Scientist: The target is a bacterial thioredoxin, a small protein that reduces disulfide bonds.

Its sequence is: MTAPIEVDGKTFEKAILQSDKPVMLDFWAPWCGPCKIVAPILDDLATQYSGKVTIAKINTDENSDLAMKYGIQGIPTMIFIKQGQEVDRVVGAGTATTYTSKIESMLENAS

The starting binder, a helical 91-residue miniprotein, is: SEELEYWNIVSRLPFGLPPKLREETKKIAALPSGEVMDALEKMAENLSDEDLERVIKVIEERTKHIDPKIVEKVKRRLKEAHERMKRRRAQ

Structure prediction before any mutation:
């Protein structure tokens, strides 16, 4: 069983930018009601894509600099990253189907 | 539902507001979705005119993906709550 990894400013470069796998990065906060709705979806995705895609979370209350770096203007926001570069994002609470579609798109273009 | 969309709206406000309003809107965003609109109205009753205008502007800027009928309803209810309290204090 795999869970989303917690990322902060100290681990961001190695865990996210230098990842050898595509990343789905969740910007969230404890006060965010819609973030609680998507959290179990992320838990399922971390298990489903274990070894293929890194599912990560960044708490915006504790990491305002990273939220600013990605221009986060509301949460939840999912940033999809390949080879350290943002390739897509989903603003607001999405569905599992939306997230798997974005993930599968990242995996299809692995050539 | 409207209640989920009120939750979505309030969860975007902290990112556009100064610290005192930011913390208040975070508290509202943490409430059950059915309590959010009443809490927003109570906040609006206690805002200065300037702070209400700031909140309305942030709503307009940050909710373009949300059903405009719901967004307009939220803005109207906040303005009405604010104006009702102003009238009450003037009496």

Which site does it cover?

Colleague: The target's active-site stretch around W31, C32, G33 and P34, plus nearby loops bearing D61, I72 to I75, G92 and A93. All structures and outcomes here are computed, not measured. Each mutant is compared with the parent, the best binder so far.

Scientist: Binder K26, in helix 2, lies against target W31 and forms a salt bridge with D61. Binder R62, in helix 4, hydrogen-bonds to the target's Q73 backbone. Should I expect K26->G with R62->Q to boost binding?

Colleague: No, expect a decline. The mutant has no reliable modelled pose. Glycine cannot form the salt bridge and glutamine has less reach than arginine, so either could be responsible.

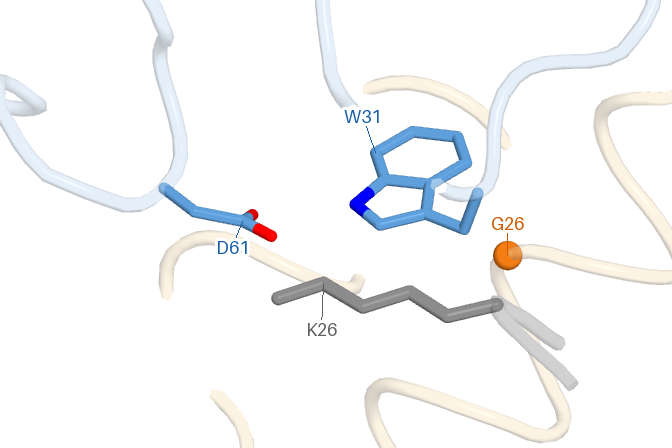
K26->G near target W31 and D61, with old side chains gray, new ones orange and target residues blue. These views use one predicted model apiece and draw its polar contacts as dashes; the discussion ignores those that don't recur across predictions.

Scientist: Binder P14 touches target W31, while F15, in the following loop, nestles among W31, T60 and I72 to I75. Do P14->L and F15->I make the binder less effective?

Colleague: Yes, it is predicted to be less effective, with no clear docking position. Isoleucine may not fill the space a flat ring does, though losing the rigid proline could also matter.

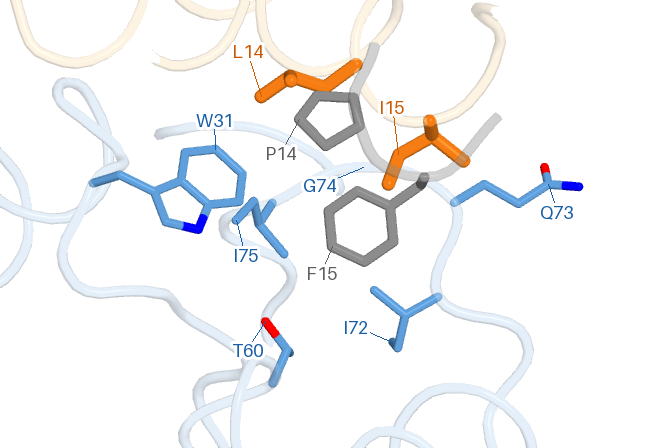
F15->I and P14->L beside target W31, T60 and I72 to I75.

Scientist: Binder A30 touches target W31 and shares a backbone hydrogen bond with it. How would you describe the impact of A30->I with K26->N, at the salt bridge?

Colleague: Negative, most likely, and the placement is uncertain. Asparagine lacks the charge to pair with target D61, and branched isoleucine may fit poorly.

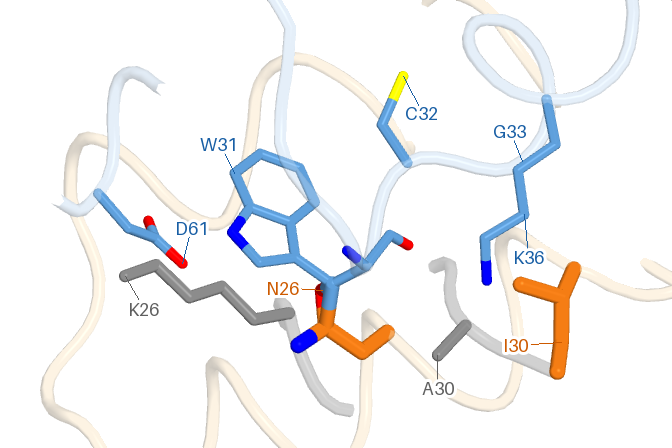
K26->N and A30->I near target W31, K36 and D61.

Scientist: Binder N8, in helix 1, grazes target P34, and loop residue H65 has no lasting contact. What's the effect of N8->Q with H65->D?

Colleague: Positive, and strongly so in the prediction. Q8 hydrogen-bonds to the target's A93 backbone, while D65 only brushes V91. Glutamine's extra reach may help, though the mutations aren't separated. This becomes the parent.

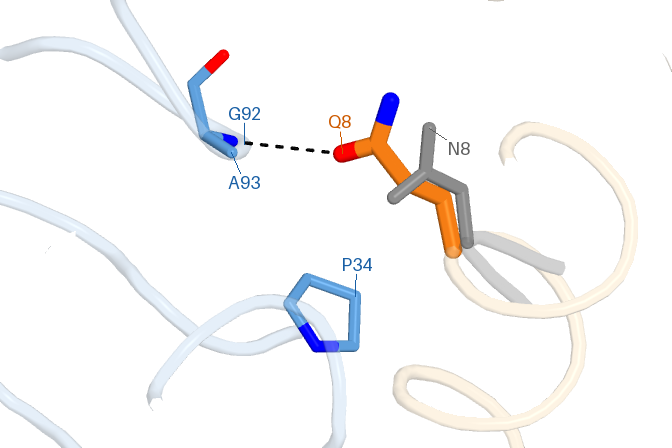
N8->Q beside target P34, G92 and A93.

Scientist: Could F15->Q and R62->Y, replacing the ring by target I75 and the arginine bonded to Q73, give a tighter hold?

Colleague: No, a much looser hold is predicted. Q15 merely skims the ring's old surroundings and leaves target W31. Y62 rests on Q73 without the hydrogen bond. A polar amide probably suits the largely nonpolar patch around position 15 poorly.

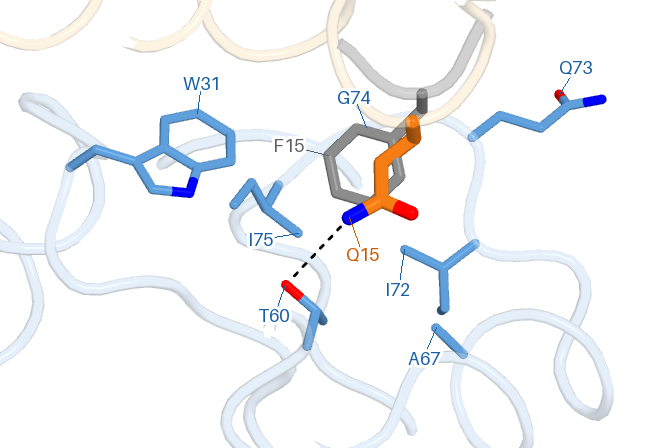
F15->Q among target W31, T60 and I72 to I75.

Scientist: Binder R12 lies against target G74, and A29 against W31. Tell me if R12->H with A29->F compromises binding.

Colleague: Yes, predicted binding is badly compromised, and no dependable pose emerges. Phenylalanine may crowd target W31, but histidine could share the blame.

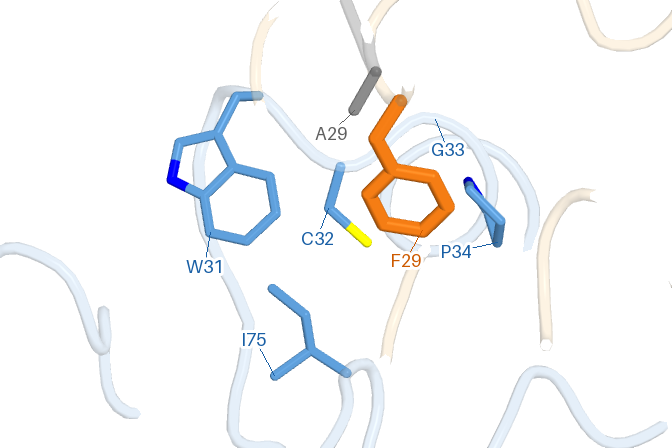
A29->F near target W31, G33 and P34.

Scientist: Should I expect a boost from R12->M, again beside target G74, with M85->A, off the interface in helix 5?

Colleague: Yes, a boost is likely. M12 keeps the G74 contact and A85 stays clear. Binder Q8 gains contact with target G92 and a hydrogen bond to the I75 backbone. An uncharged, flexible chain may settle better here, though M85->A could contribute. Both carry forward.

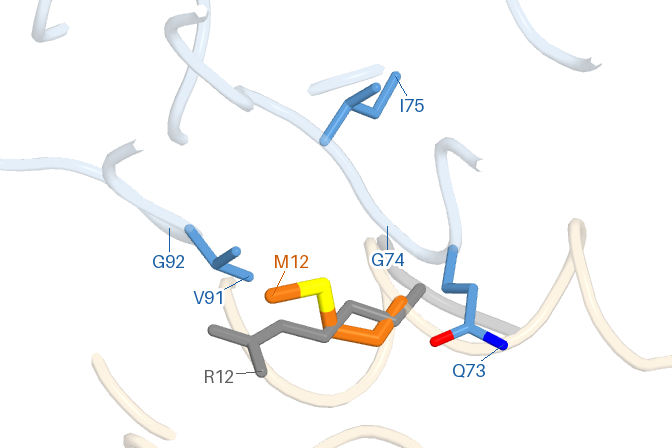
R12->M beside target G74, I75 and V91.

Scientist: Binder W7 covers target G33, P34 and I37, L21 has no stable contact, and D65 brushes V91. Do W7->R, L21->V and D65->H make it less effective?

Colleague: Yes, far less, by prediction. R7 keeps only P34, V21 and H65 make no lasting contact, and Q8 loses its backbone bonds and G92. Arginine probably cannot replace a broad ring on this nonpolar surface.

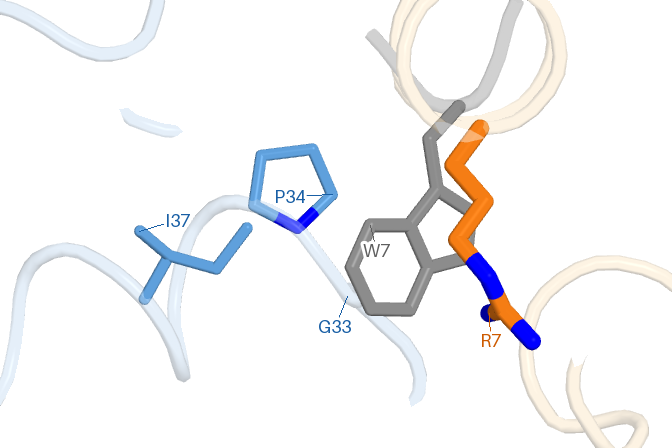
W7->R against target G33, P34 and I37.

Scientist: Binder Q8 touches target P34 and G92 and bonds to the I75 and A93 backbones, while M12 sits on G74. What impact do Q8->R and M12->K have?

Colleague: Very negative, most likely, with no trustworthy pose. Both put long, charged chains against an uncharged surface, where they may be costly to bury.

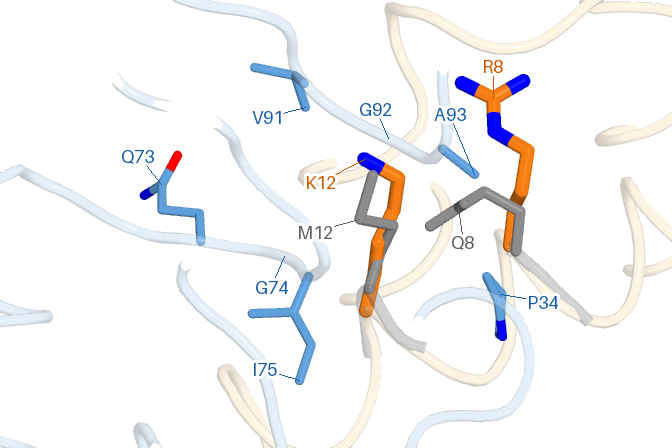
Q8->R and M12->K near target P34, G74, I75 and A93.

Scientist: Take W7->R over target P34 and D65->H by V91 again, now with L52->M, off the interface in helix 4. The effect?

Colleague: Negative, as modelled. R7 again keeps only P34, H65 settles on V91, and M52 stays clear. Binder Q8 loses target I75 and G92, and S11 loses P34. The missing tryptophan is again a plausible cause.

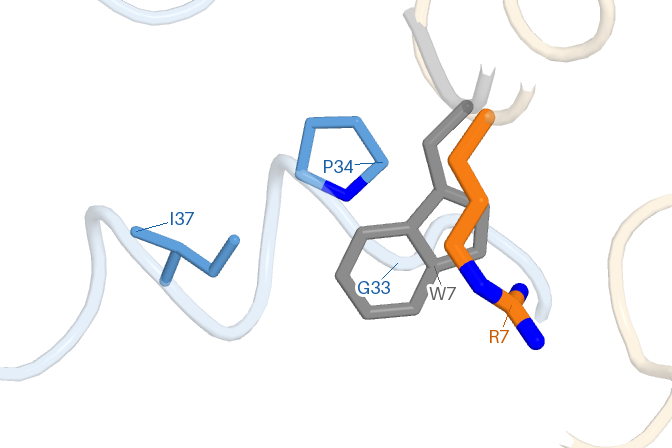
W7->R beside target G33, P34 and I37.

Scientist: Could D65->H, at that light V91 contact, tighten the hold when joined by V58->I and I66->V, where neither old residue steadily touches the target?

Colleague: Yes, a tighter hold is predicted. H65 now lies against target V91 and G92, although Q8 gives up I75 and G92. I58 and V66 stay off the target but might help position the histidine's loop. All three enter the parent.

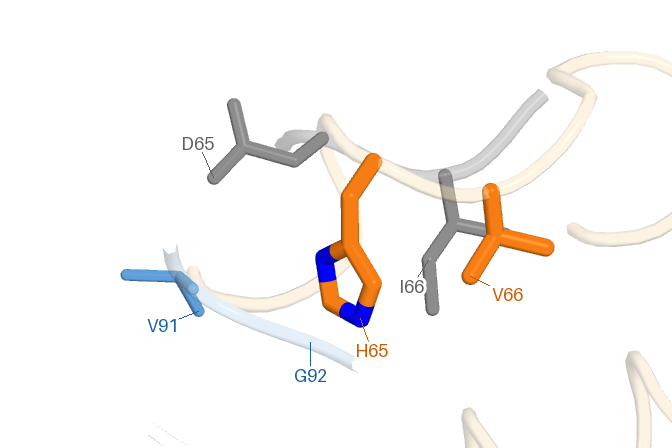
D65->H and I66->V near target V91 and G92.

Scientist: In this parent, M12 spans target G74, I75 and V91, H65 touches V91 and G92, and N46 in helix 3 has no steady contact. Tell me if M12->V, N46->K and H65->G compromise binding.

Colleague: Yes, severely, according to the prediction. V12 reaches only G74, G65 and K46 hold no contact, and R62 loses its bond to target Q73. The shorter residues at 12 and 65 probably leave V91 uncovered.

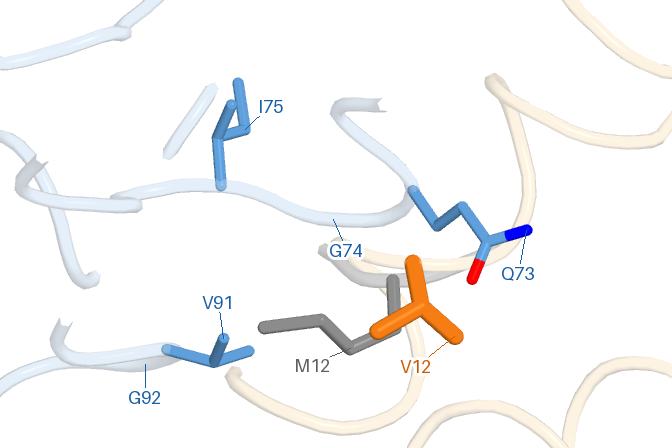
M12->V beside target G74, I75 and V91.

Scientist: Binder Q8 touches target P34 and bonds to A93, while A29 and A30 sit against W31. Should I expect Q8->N, A29->G and A30->W to boost binding?

Colleague: Yes, a boost is likely. W30 covers target P30 and W31, without alanine's backbone bond. N8 and G29 make only glancing contacts, and H65 leaves V91. Binder S11 gains hydrogen bonds to the target's I75 backbone. The broad ring and those bonds may outweigh the losses. This is the new parent.

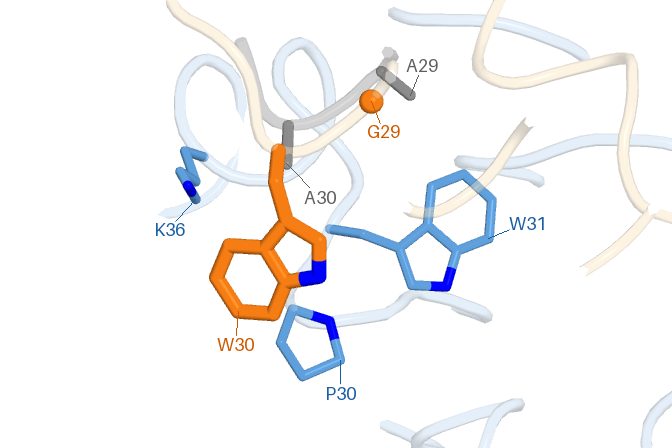
A30->W and A29->G near target P30, W31 and K36.

Scientist: Binder N8 grazes target P34 and A93, F15 sits between W31 and I75, and R62 bonds to Q73. Do N8->Q, F15->V and R62->Q make it less effective?

Colleague: Yes, it is expected to be much less effective, and its pose is unresolved. Glutamine at 8 featured in earlier parents, so suspicion falls on the lost ring and arginine.

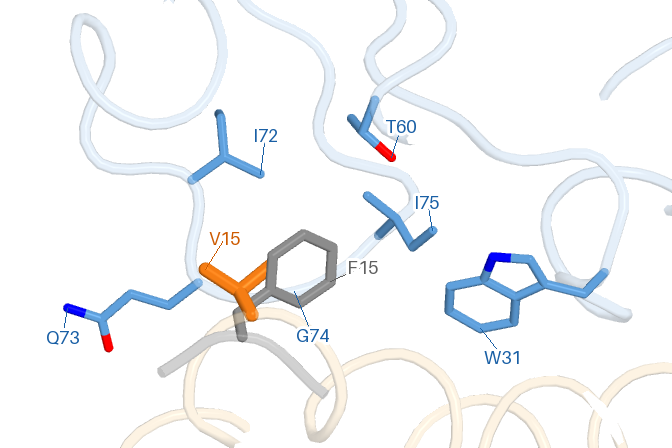
F15->V among target W31, T60 and I72 to I75.

Scientist: Binder P14 touches target W31, W30 covers P30 and W31, and R62 holds Q73. How would you describe P14->V, W30->M and R62->L together?

Colleague: Strongly negative, most likely. V14 and M30 still meet target W31, but the P30 and Q73 contacts go. Binder S11 loses P34 and its backbone-to-backbone bond with I75, and M12 also leaves I75. That suggests helix 1 shifts.

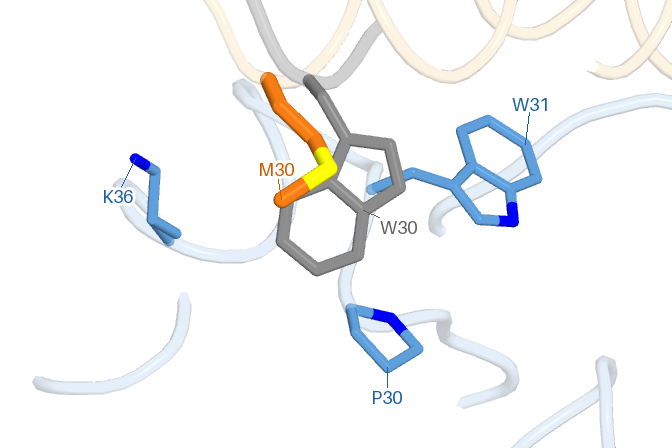
W30->M near target P30, W31 and K36.

Scientist: Binder W7 covers target G33, P34 and I37, G29 skims W31 and G33, and W30 lies on P30 and W31. What do W7->S, G29->M and W30->F do?

Colleague: The predicted effect is negative, and large. S7 retains only P34, M29 meets W31, and S11 and M12 suffer the same losses. F30 keeps both target partners, so the small serine or crowding by methionine seems the likelier cause.

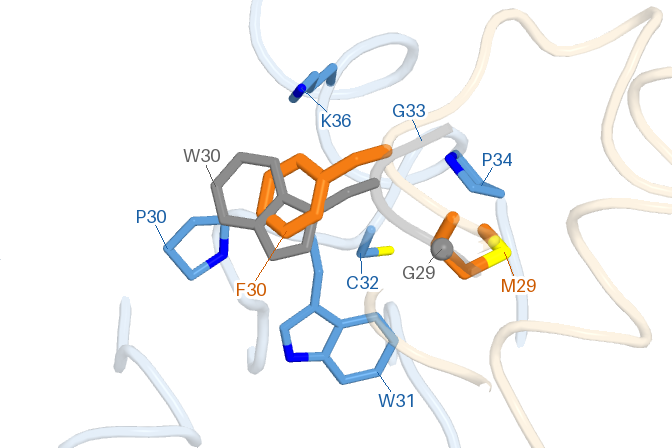
W30->F and G29->M near target P30, W31, G33 and P34.

Scientist: Could P14->A and W30->H, both at target W31, with R62->S at Q73, give a tighter hold?

Colleague: No, the modelled hold is far looser. A14 and H30 keep W31, but target P30 is released and S62 falls short of Q73. S11 and M12 lose the same contacts again. Smaller side chains probably brace the binder less well.

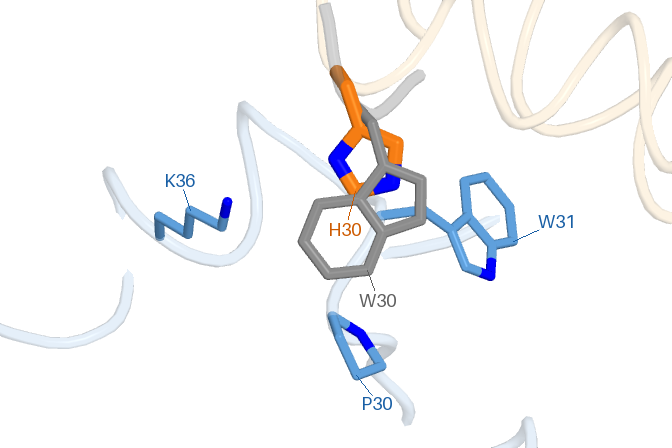
W30->H near target P30, W31 and K36.

Scientist: Which design is best overall?

Colleague: The parent carrying R12->M, A29->G, A30->W, V58->I, I66->V and M85->A, with N8 and H65 back as they began. It is predicted to bind far better than the start, with a confidently modelled interface.

Its sequence is: SEELEYWNIVSMLPFGLPPKLREETKKIGWLPSGEVMDALEKMAENLSDEDLERVIKIIEERTKHVDPKIVEKVKRRLKEAHERAKRRRAQ

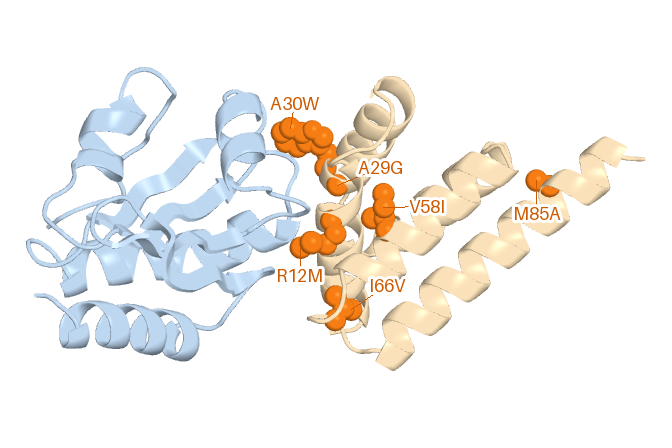
The final complex, with the target pale blue, the binder pale orange and side chains that differ from the start as orange spheres.

Scientist: So what does this target want from a binder?

Colleague: The predictions favor aromatic rings on its nonpolar patches: binder W7 over target G33, P34 and I37, F15 between W31 and the I72 to I75 loop, and W30 on P30 and W31. They favor P14 against target W31, a long uncharged M12 reaching I75 and V91, and H65 beside G92. The polar links come from binder S11 to the target's I75 backbone, K26 to D61, and R62 to the Q73 backbone.

They disfavor replacing the rings at binder positions 7 and 15, shortening K26 or R62, putting positive charge at 7, 8 or 12, and adding bulk at 29. Since every mutant combines mutations, each single-position preference remains an inference.